# Side-chain changes in an antibody Fv against a Citrobacter PmrD domain protein

The target was the signal transduction protein PmrD domain-containing protein from Citrobacter.

Target sequence: MEWHVKKSCCLKKTGKIYIVICDSGGSLKMLAEAQTSERVNVGDLLSPLKDALYCINLDTSRVIKIIDARQYHCDDWQRLLHLSEGK

Starting Fv, numbered sequentially along each chain: VH: EVQLVESGGGLVQPGGSLRLSCAASGFTLSDFAMNWVRQAPGKGLEWVGEIEKLLTFSTTHYAESVKGRFTISRDDSKNSLYLQMNSLKTEDTAVYYCARLHQDPFTGNREEYREDPWGQGTTVTVSS VL: DIVMTQTPLSLSVTPGQPASISCKSSQSLTFSNGYSFLNWVLQKPGQSPQRLIYEASNRASGVPDRFSGSGSGTDFTLKISRVEAEDVGVYYCMQALLPITFGQGTKLEIK

Here is the predicted structure of the unmutated complex.
């Protein structure tokens, strides 16, 4: 199934990428840690490949792996943004 | 092989404090969201709160009935989960369980979900 | 909070006969990939709770295949094809979205 990227940031200290994604039905938002060499932008579509691997905007050469995920809460995202800003 | 063992329950007066412990074995506690659930005498199950480590930080969530009075923490070096209970009320009287209840839509039929354990419980009695 | 409503609250069953427990949620627990944040938990007399079913229909480790879960959206069912004496206890549905909530429980007894 497909996910739409709603928010994205990268923690400078770890180089890890964090995204808020919403399912295509719009009923569930997830906060996820992802691993990719690709730039991930708000509005990107993640389409499933195999296991926890997805391609970005239907381009199978642009791959992202979902490492871990939780239900989105705005407080958790705000704390993550503070960490990405060096706070 | 995966086990959770609670301890630290007892009798305490209203307004008092108590700290519960939950020792994990057979898995690394910090890799999972961990939960406290309680059961008042003769009643059903009530979720108390959750701690999880997503990535580089820990976050906690609490039931409204305990928010501001209870604090969940963990000690990775002891592979242990804690529940600090302050300003206790008679309505907090219950058996307290720790449990691994994590779910996300990316992990489906992962082996870990087949063995999501509950502890045996520890009893807290709040009375005069 | 998501309210979980179980029916019946009490069930008395002759050994070898089937049993069925309904769980209804105040909002959908299923999203577009078919994944459901719905679990079934059994608490046997004098014991701690144990998970029976996760993701609405998957049996936990060690759970006999006479237990099956089904449903989606707001309507879920736990079925026992042939009840045995060891099945006595209180059955709870649990939804795993935060804040986590449980149904009131269904007490299963043997006639």
């Amino acid at each position: 199934m497909e996910w739409h990227v709603k928010k994205s940031c990268c923690l400078k200290k770890t180089g890890k990428i964090y995204i808020v994604i919403c399912d295509s039905g719009g009923s569930l938002k997830m906060l996820a840690e992802a691993q990719t060499s690709e730039r991930v932008n708000v509005g990107d579509l993640l389409s499933p490949l195999k296991d926890a691997l997805y391609c970005i905007n239907l381009d199978t050469s642009r791959v992202i792996k979902i490492i871990d995920a939780r239900q989105y809460h705005c407080d958790d995202w705000q704390r993550l943004l503070h960490l990405s800003e060096g706070k | 092989e995966v086990q959770l063992v609670e301890s630290g329950g007892g009798l305490v007066q209203p307004g008092g404090s108590l700290r519960l412990s939950c020792a994990a074995s057979g898995f690394t506690l910090s890799d999972f969201a961990m939960n406290w659930v309680r059961q008042a005498p003769g009643k059903g199950l009530e979720w108390v709160g959750e701690i999880e480590k997503l990535l580089t930080f820990s976050t906690t969530h609490y039931a409204e009935s305990v928010k501001g009075r209870f604090t969940i923490s963990r000690d990775d070096s002891k592979n242990s989960l804690y529940l600090q209970m302050n300003s206790l009320k008679t309505e907090d009287t219950a058996v307290y369980y720790c449990a691994r209840l994590h779910q996300d839509p990316f992990t489906g039929n992962r082996e870990e979900y087949r063995e999501d354990p509950w502890g045996q419980g520890t009893t807290v009695t709040v009375s005069s | 909070d998501i309210v979980m409503t179980q029916t019946p609250l009490s069930l008395s069953v002759t050994p070898g006969q089937p049993a069925s427990i309904s769980c209804k949620s105040s909002q959908s627990l299923t999203f577009s990939n078919g994944y459901s944040f719905l679990n079934w938990v059994l608490q046997k007399p004098g014991q701690s709770p144990q998970r029976l079913i996760y993701e609405a229909s998957n049996r936990a480790s060690g759970v006999p295949d006479r237990f099956s879960g089904s449903g989606s959206g707001t309507d879920f069912t736990l079925k026992i094809s042939r009840v045995e004496a060891e099945d006595v206890g209180v059955y709870y549905c649990m939804q795993a979205l935060l804040p986590i909530t449980f149904g009131q429980g269904t007490k299963l007894e043997i006639k």

All structures and effects on binding were computed with a model, not measured.

## Trial 1: VH Ser58Trp and Pro105Val

VH Ser58, in CDR-H2, made a backbone hydrogen bond to target Arg79, while VH Pro105, in CDR-H3, rested against target Trp3 and Met30. Changing them to tryptophan and valine lowered predicted affinity, so the starting design remained the incumbent. No reliable pose emerged. Either added bulk or lost loop rigidity could have been responsible.

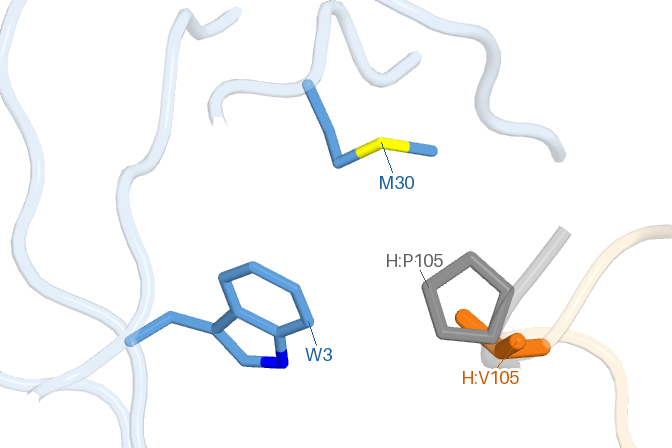
VH Pro105Val, with the old side chain in gray, the new one in orange, and target Trp3 and Met30 in blue. Here and below, any dashes link polar atoms that lie close in one sampled model; a bond that most other predictions lack is treated as absent in the text.

## Trial 2: VL Phe31His

Histidine replaced VL Phe31, a CDR-L1 residue that lay against target Met1, Asp23 and Leu28. Predicted affinity was lower, and the variant could not be placed with confidence. A smaller, more polar ring may have covered the nonpolar methionine and leucine less well.

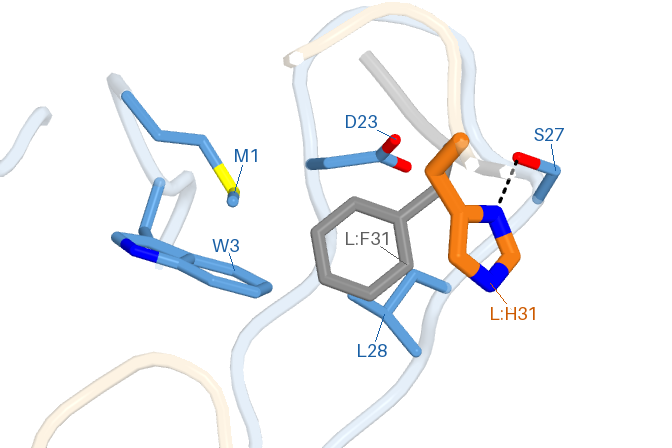
VL Phe31His beside target Met1, Asp23 and Leu28.

## Trial 3: VH Pro105Leu and Phe106Tyr

Both changes fell in CDR-H3, where VH Pro105 touched target Trp3 and Met30, and VH Phe106 sat among target Trp3, Ile21, Met30, Tyr54, Ile66 and Ala69. The pair gave lower predicted affinity and no dependable structure. Burying a tyrosine hydroxyl in this largely hydrophobic pocket may have been costly, although losing the proline could also explain the result.

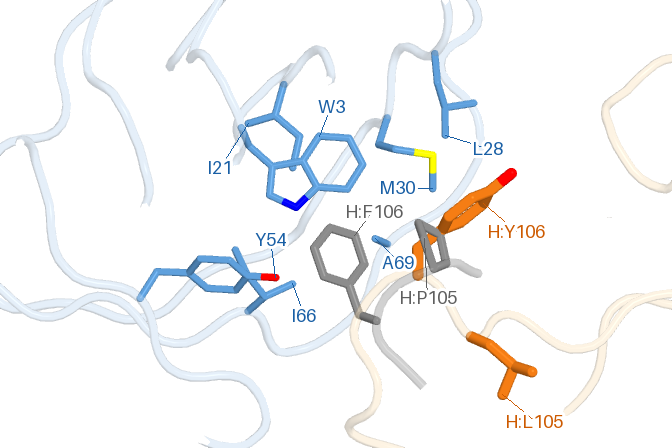
VH Pro105Leu and Phe106Tyr with target Trp3, Ile21, Met30, Tyr54 and Ile66.

## Trial 4: VL Phe31Arg

The VL Phe31 ring, next to target Met1, Asp23 and Leu28, was exchanged for arginine. Predicted affinity fell, and the pose was uncertain. Arginine could in principle have paired with the aspartate, but this result and the histidine one suggested that nonpolar contact mattered more here.

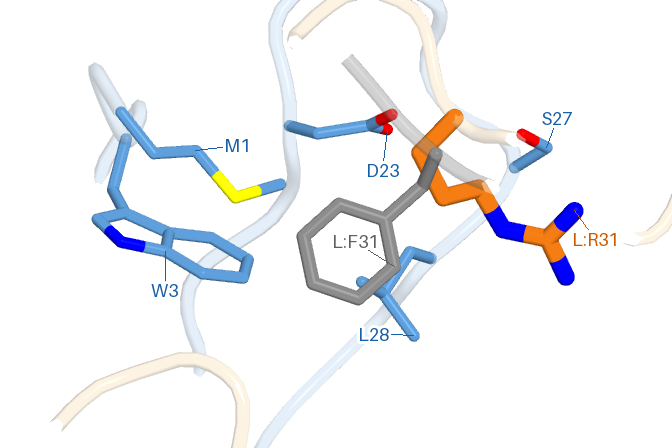
VL Phe31Arg near target Met1, Asp23 and Leu28.

## Trial 5: VH His102Met

VH His102, in CDR-H3, only grazed target Ala69. With methionine in its place, predicted affinity was lower and no trustworthy complex was obtained. So slight a contact did not explain the loss; the histidine may have helped to shape its loop.

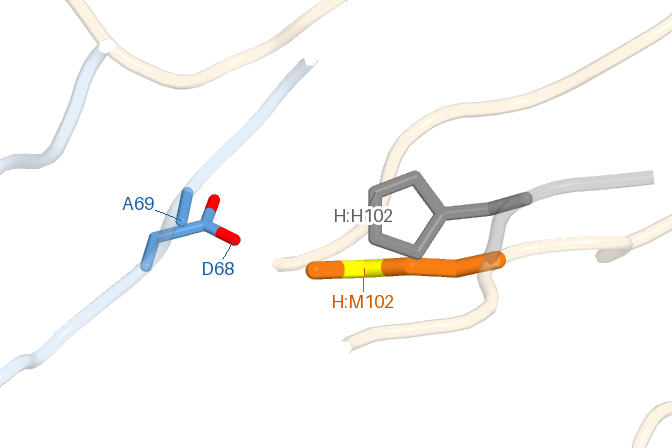
VH His102Met with target Asp68 and Ala69.

## Trial 6: VH Glu52Tyr and Phe57Leu

In CDR-H2, VH Glu52 formed a salt bridge with target Arg70, and VH Phe57 leaned on the target helix at Arg79, Leu80 and Leu83. Tyrosine and leucine at these positions gave higher predicted affinity, and the variant became the incumbent.

VH Tyr52 hydrogen-bonded to target Asp68 and lay against both that residue and target Arg70. VH Leu57 still reached target Arg79 and Leu83. Tyrosine plausibly suited this strand because its ring could lie along the arginine while its hydroxyl reached the aspartate, but this trial alone could not divide the credit.

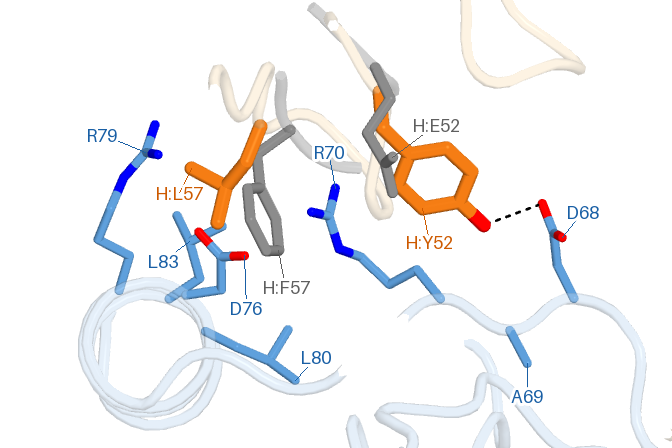
VH Glu52Tyr and Phe57Leu with target Asp68, Arg70, Arg79 and Leu83.

## Trial 7: VH Gln103Pro

Proline was substituted for VH Gln103, a CDR-H3 residue with no lasting target contact. Predicted affinity dropped below that of the incumbent. The proline made no stable contact either, and nearby VH Pro105 lost its packing against target Trp3, which suggested an indirect effect through the shape of the loop.

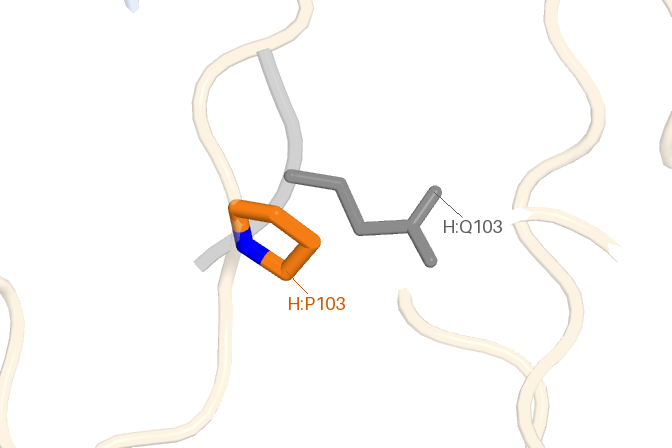
VH Gln103Pro, with no target residue near enough to be drawn.

## Trial 8: VH Leu55Gly and Gln103Pro

In the incumbent, VH Leu55 of CDR-H2 touched target Leu11, Tyr18 and Leu83, while VH Gln103 had no steady partner. They were changed to glycine and proline. Predicted affinity was higher, and both changes were carried forward.

The Fv shifted on the target. VH Gly55 only brushed target Tyr18 and Glu33, but VH Leu54 gained contact with target Asp68 and Ala69, and VH Leu57 traded target Leu83 for Asp76. VH Pro103 remained without a partner, and VH Pro105 again lost target Trp3. Since the proline alone had been unfavorable, the gain pointed to the glycine, whose small size or backbone freedom may have let its neighbors settle more closely.

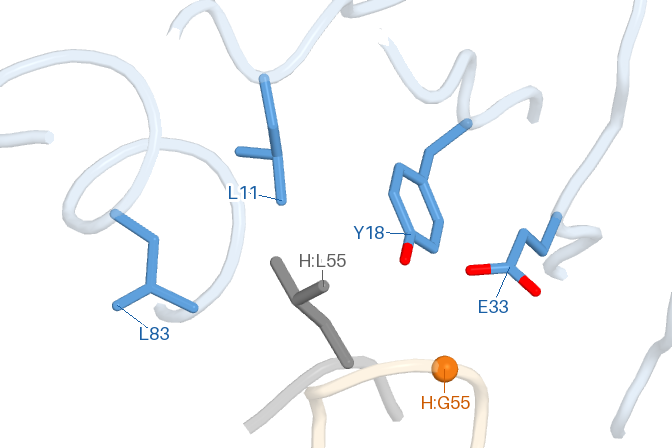
VH Leu55Gly with target Leu11, Tyr18, Glu33 and Leu83.

## Trial 9: VH Leu57Phe and Asp104Asn

VH Leu57, which touched target Asp76 and Arg79, was returned to phenylalanine. Asparagine replaced VH Asp104 of CDR-H3, which skimmed target Met30, Ala69 and Gln71. Predicted affinity was essentially unchanged, and the incumbent was kept.

VH Phe57 added contacts with target Tyr18, Leu80 and Leu83, and VH Asn104 hydrogen-bonded to the backbone of target Ala69. VH Leu54 gained a backbone hydrogen bond to target Tyr18, while VL Leu98 lost packing against target Gln71. Gains and losses may have cancelled.

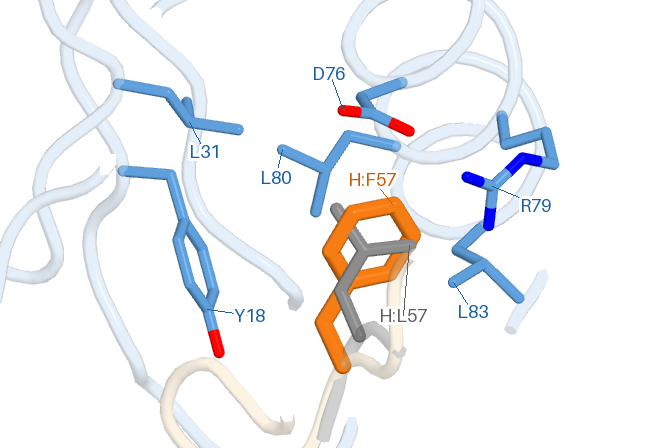
VH Leu57Phe with target Tyr18, Asp76, Arg79, Leu80 and Leu83.

## Trial 10: VH Tyr52Glu

VH Tyr52, hydrogen-bonded to target Asp68 and lying against target Arg70, was changed back to glutamate. Predicted affinity was far lower, and no convincing pose remained. This single change isolated the value of the tyrosine in the incumbent. Glutamate lacked the ring's packing surface and may also have been repelled by target Asp68.

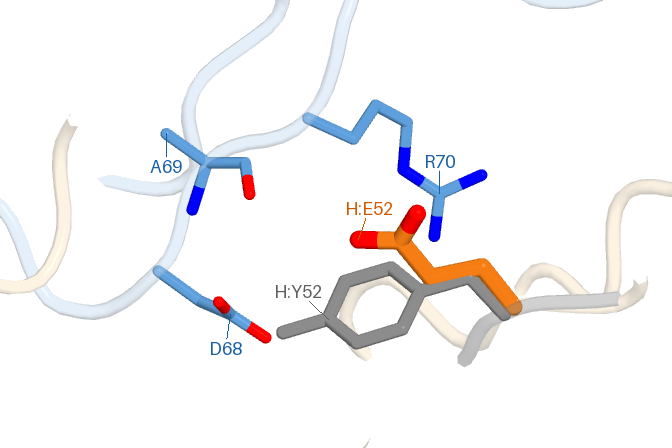
VH Tyr52Glu beside target Asp68, Ala69 and Arg70.

## Trial 11: VH Gly108Arg

VH Gly108, in CDR-H3, had no persistent contact with the target. Arginine there raised predicted affinity and gave a new incumbent. VH Arg108 packed against target Asp68 and formed both a salt bridge and a backbone hydrogen bond with it. The long, positive side chain probably helped by complementing an acidic group that VH Tyr52 already engaged.

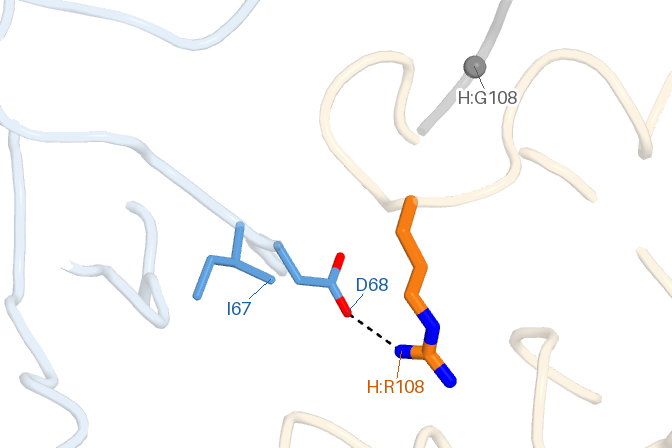
VH Gly108Arg near target Ile67 and Asp68, with the old binder laid onto the new pose.

## Trial 12: VH Thr107Ile and VL Leu98His

VH Thr107, in CDR-H3, lightly touched target Asp68, Ala69 and Arg70. VL Leu98, in CDR-L3, rested on target Gln71 and made a backbone hydrogen bond to it. With isoleucine and histidine in their places, predicted affinity was far lower.

VL His98 kept those interactions and added target His73, while VH Ile107 had no steady contact. VH Leu54 gained target Tyr18, Ala32 and Glu33. However, VH Tyr52 lost packing against target Asp68, VH Phe106 lost target Met1, and VH Asp104 lost the salt bridge it made with target Arg70 in the incumbent. These indirect losses probably outweighed the gains, though neither change could be singled out.

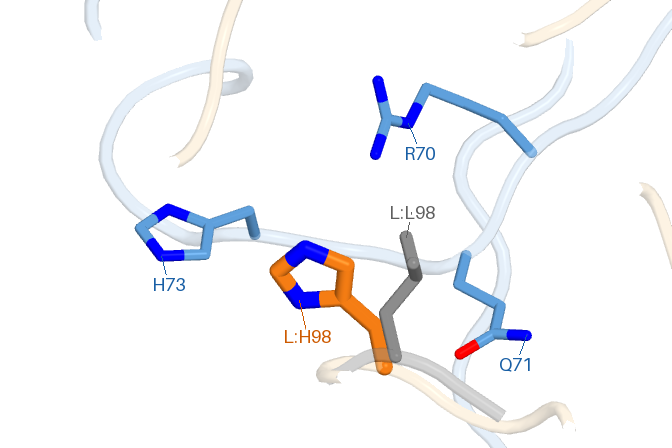
VL Leu98His with target Arg70, Gln71 and His73.

## Trial 13: VH Thr56Val and VL Leu98Gln

Valine replaced VH Thr56, a CDR-H2 residue in faint contact with target Leu11, Thr14, Tyr18 and Leu83, and glutamine replaced VL Leu98 at target Gln71. The result was lower predicted affinity.

VH Val56 packed against target Leu11 and made a backbone hydrogen bond to target Tyr18, and VL Phe37 gained target Leu28. VL Gln98 touched target His73 but let go of target Gln71, and the bridge from VH Asp104 to target Arg70 disappeared again. The new contacts apparently did not repay these losses along the target strand.

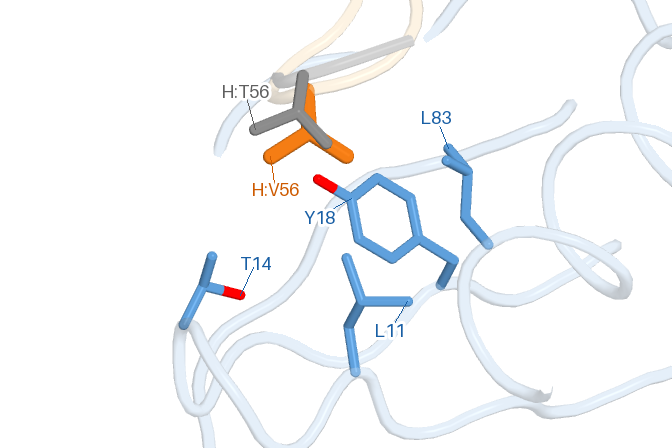
VH Thr56Val with target Leu11, Thr14, Tyr18 and Leu83.

## Trial 14: VH Thr59Asn

VH Thr59, in CDR-H2, sat against target Asp76. Changing it to asparagine made predicted affinity far lower. VH Asn59 kept that contact and added a hydrogen bond to target Arg79, and VH Leu54 gained target Ala32 and Glu33. Yet VH Tyr52 left target Asp68 to hydrogen-bond with target Asp76, and VH Phe106 lost target Leu28. Displacement of the tyrosine was a likely cause, in keeping with trial 10.

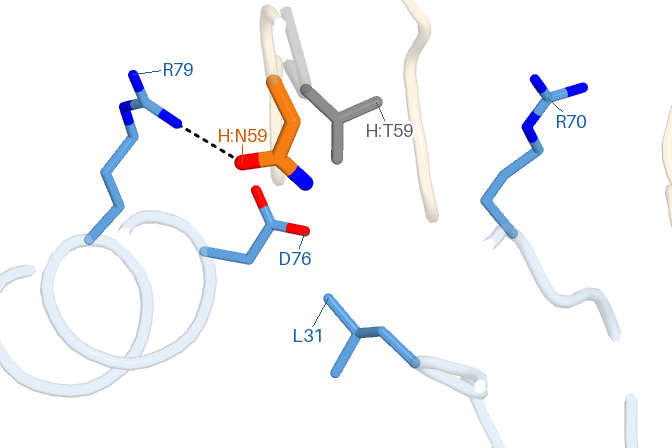
VH Thr59Asn with target Leu31, Arg70, Asp76 and Arg79.

## Trial 15: VH Lys53Arg

VH Lys53, a CDR-H2 residue just within reach of target Asp68, became arginine. Predicted affinity stayed about level, so the incumbent stood. The arginine was equally peripheral, although VH Leu54 gained target Glu33. Exchanging one positive side chain for another probably altered little at so marginal a contact.

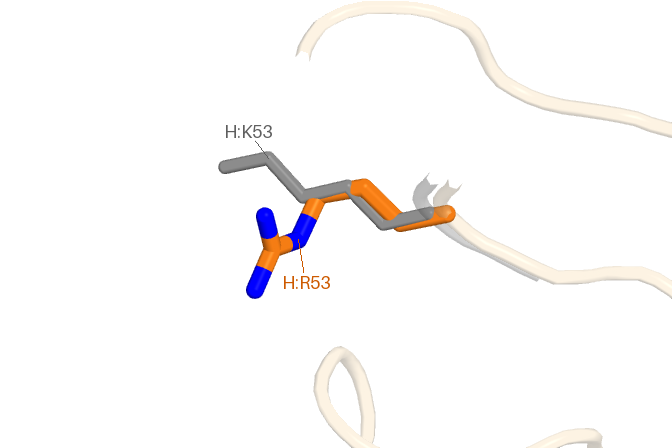
VH Lys53Arg, with no target residue close enough to be shown.

## The final design and what the predictions favored

The best design came from trial 11 and carried VH Glu52Tyr, Leu55Gly, Phe57Leu, Gln103Pro and Gly108Arg, with VL unchanged. Its predicted affinity was far higher than that of the start, and its interface was modelled with moderate confidence.

Final Fv: VH: EVQLVESGGGLVQPGGSLRLSCAASGFTLSDFAMNWVRQAPGKGLEWVGEIYKLGTLSTTHYAESVKGRFTISRDDSKNSLYLQMNSLKTEDTAVYYCARLHPDPFTRNREEYREDPWGQGTTVTVSS VL: DIVMTQTPLSLSVTPGQPASISCKSSQSLTFSNGYSFLNWVLQKPGQSPQRLIYEASNRASGVPDRFSGSGSGTDFTLKISRVEAEDVGVYYCMQALLPITFGQGTKLEIK

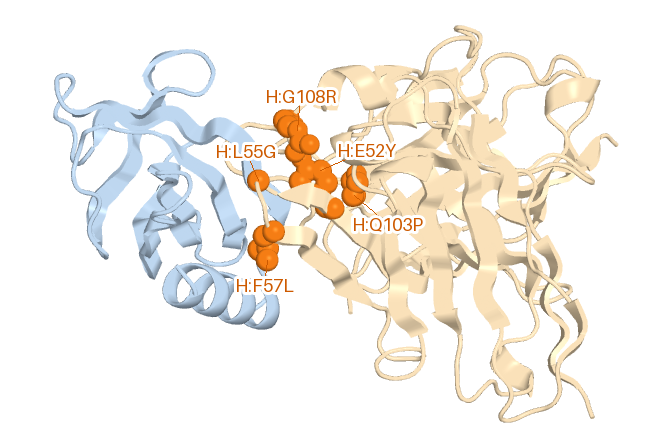
The final complex, with the target in pale blue, the binder in pale orange and the side chains that differ from the start as orange spheres.

Above all, the predictions favored engaging the target strand from Asp68 to Gln71. Tyrosine at VH 52 and arginine at VH 108 met target Asp68, the acidic VH Glu50 and Asp104 paired with target Arg70, and VL Leu98 held target Gln71. Glycine at VH 55 appeared to let VH Leu54 join them.

On the nonpolar patch of target Met1, Trp3, Leu28 and Met30, the predictions favored phenylalanine at VL 31 and, less certainly, at VH 106. Beside the target helix they preferred threonine to asparagine at VH 59, while VH 57 seemed to accept leucine or phenylalanine.

The changes to avoid, by these predictions, were glutamate at VH 52, polar or charged residues at VL 31, and methionine at VH 102. Replacements of VH Pro105 or VL Leu98 also fared poorly, though they were tested only alongside other changes. New contacts were not favored when they came at the expense of those with target Asp68 and Arg70.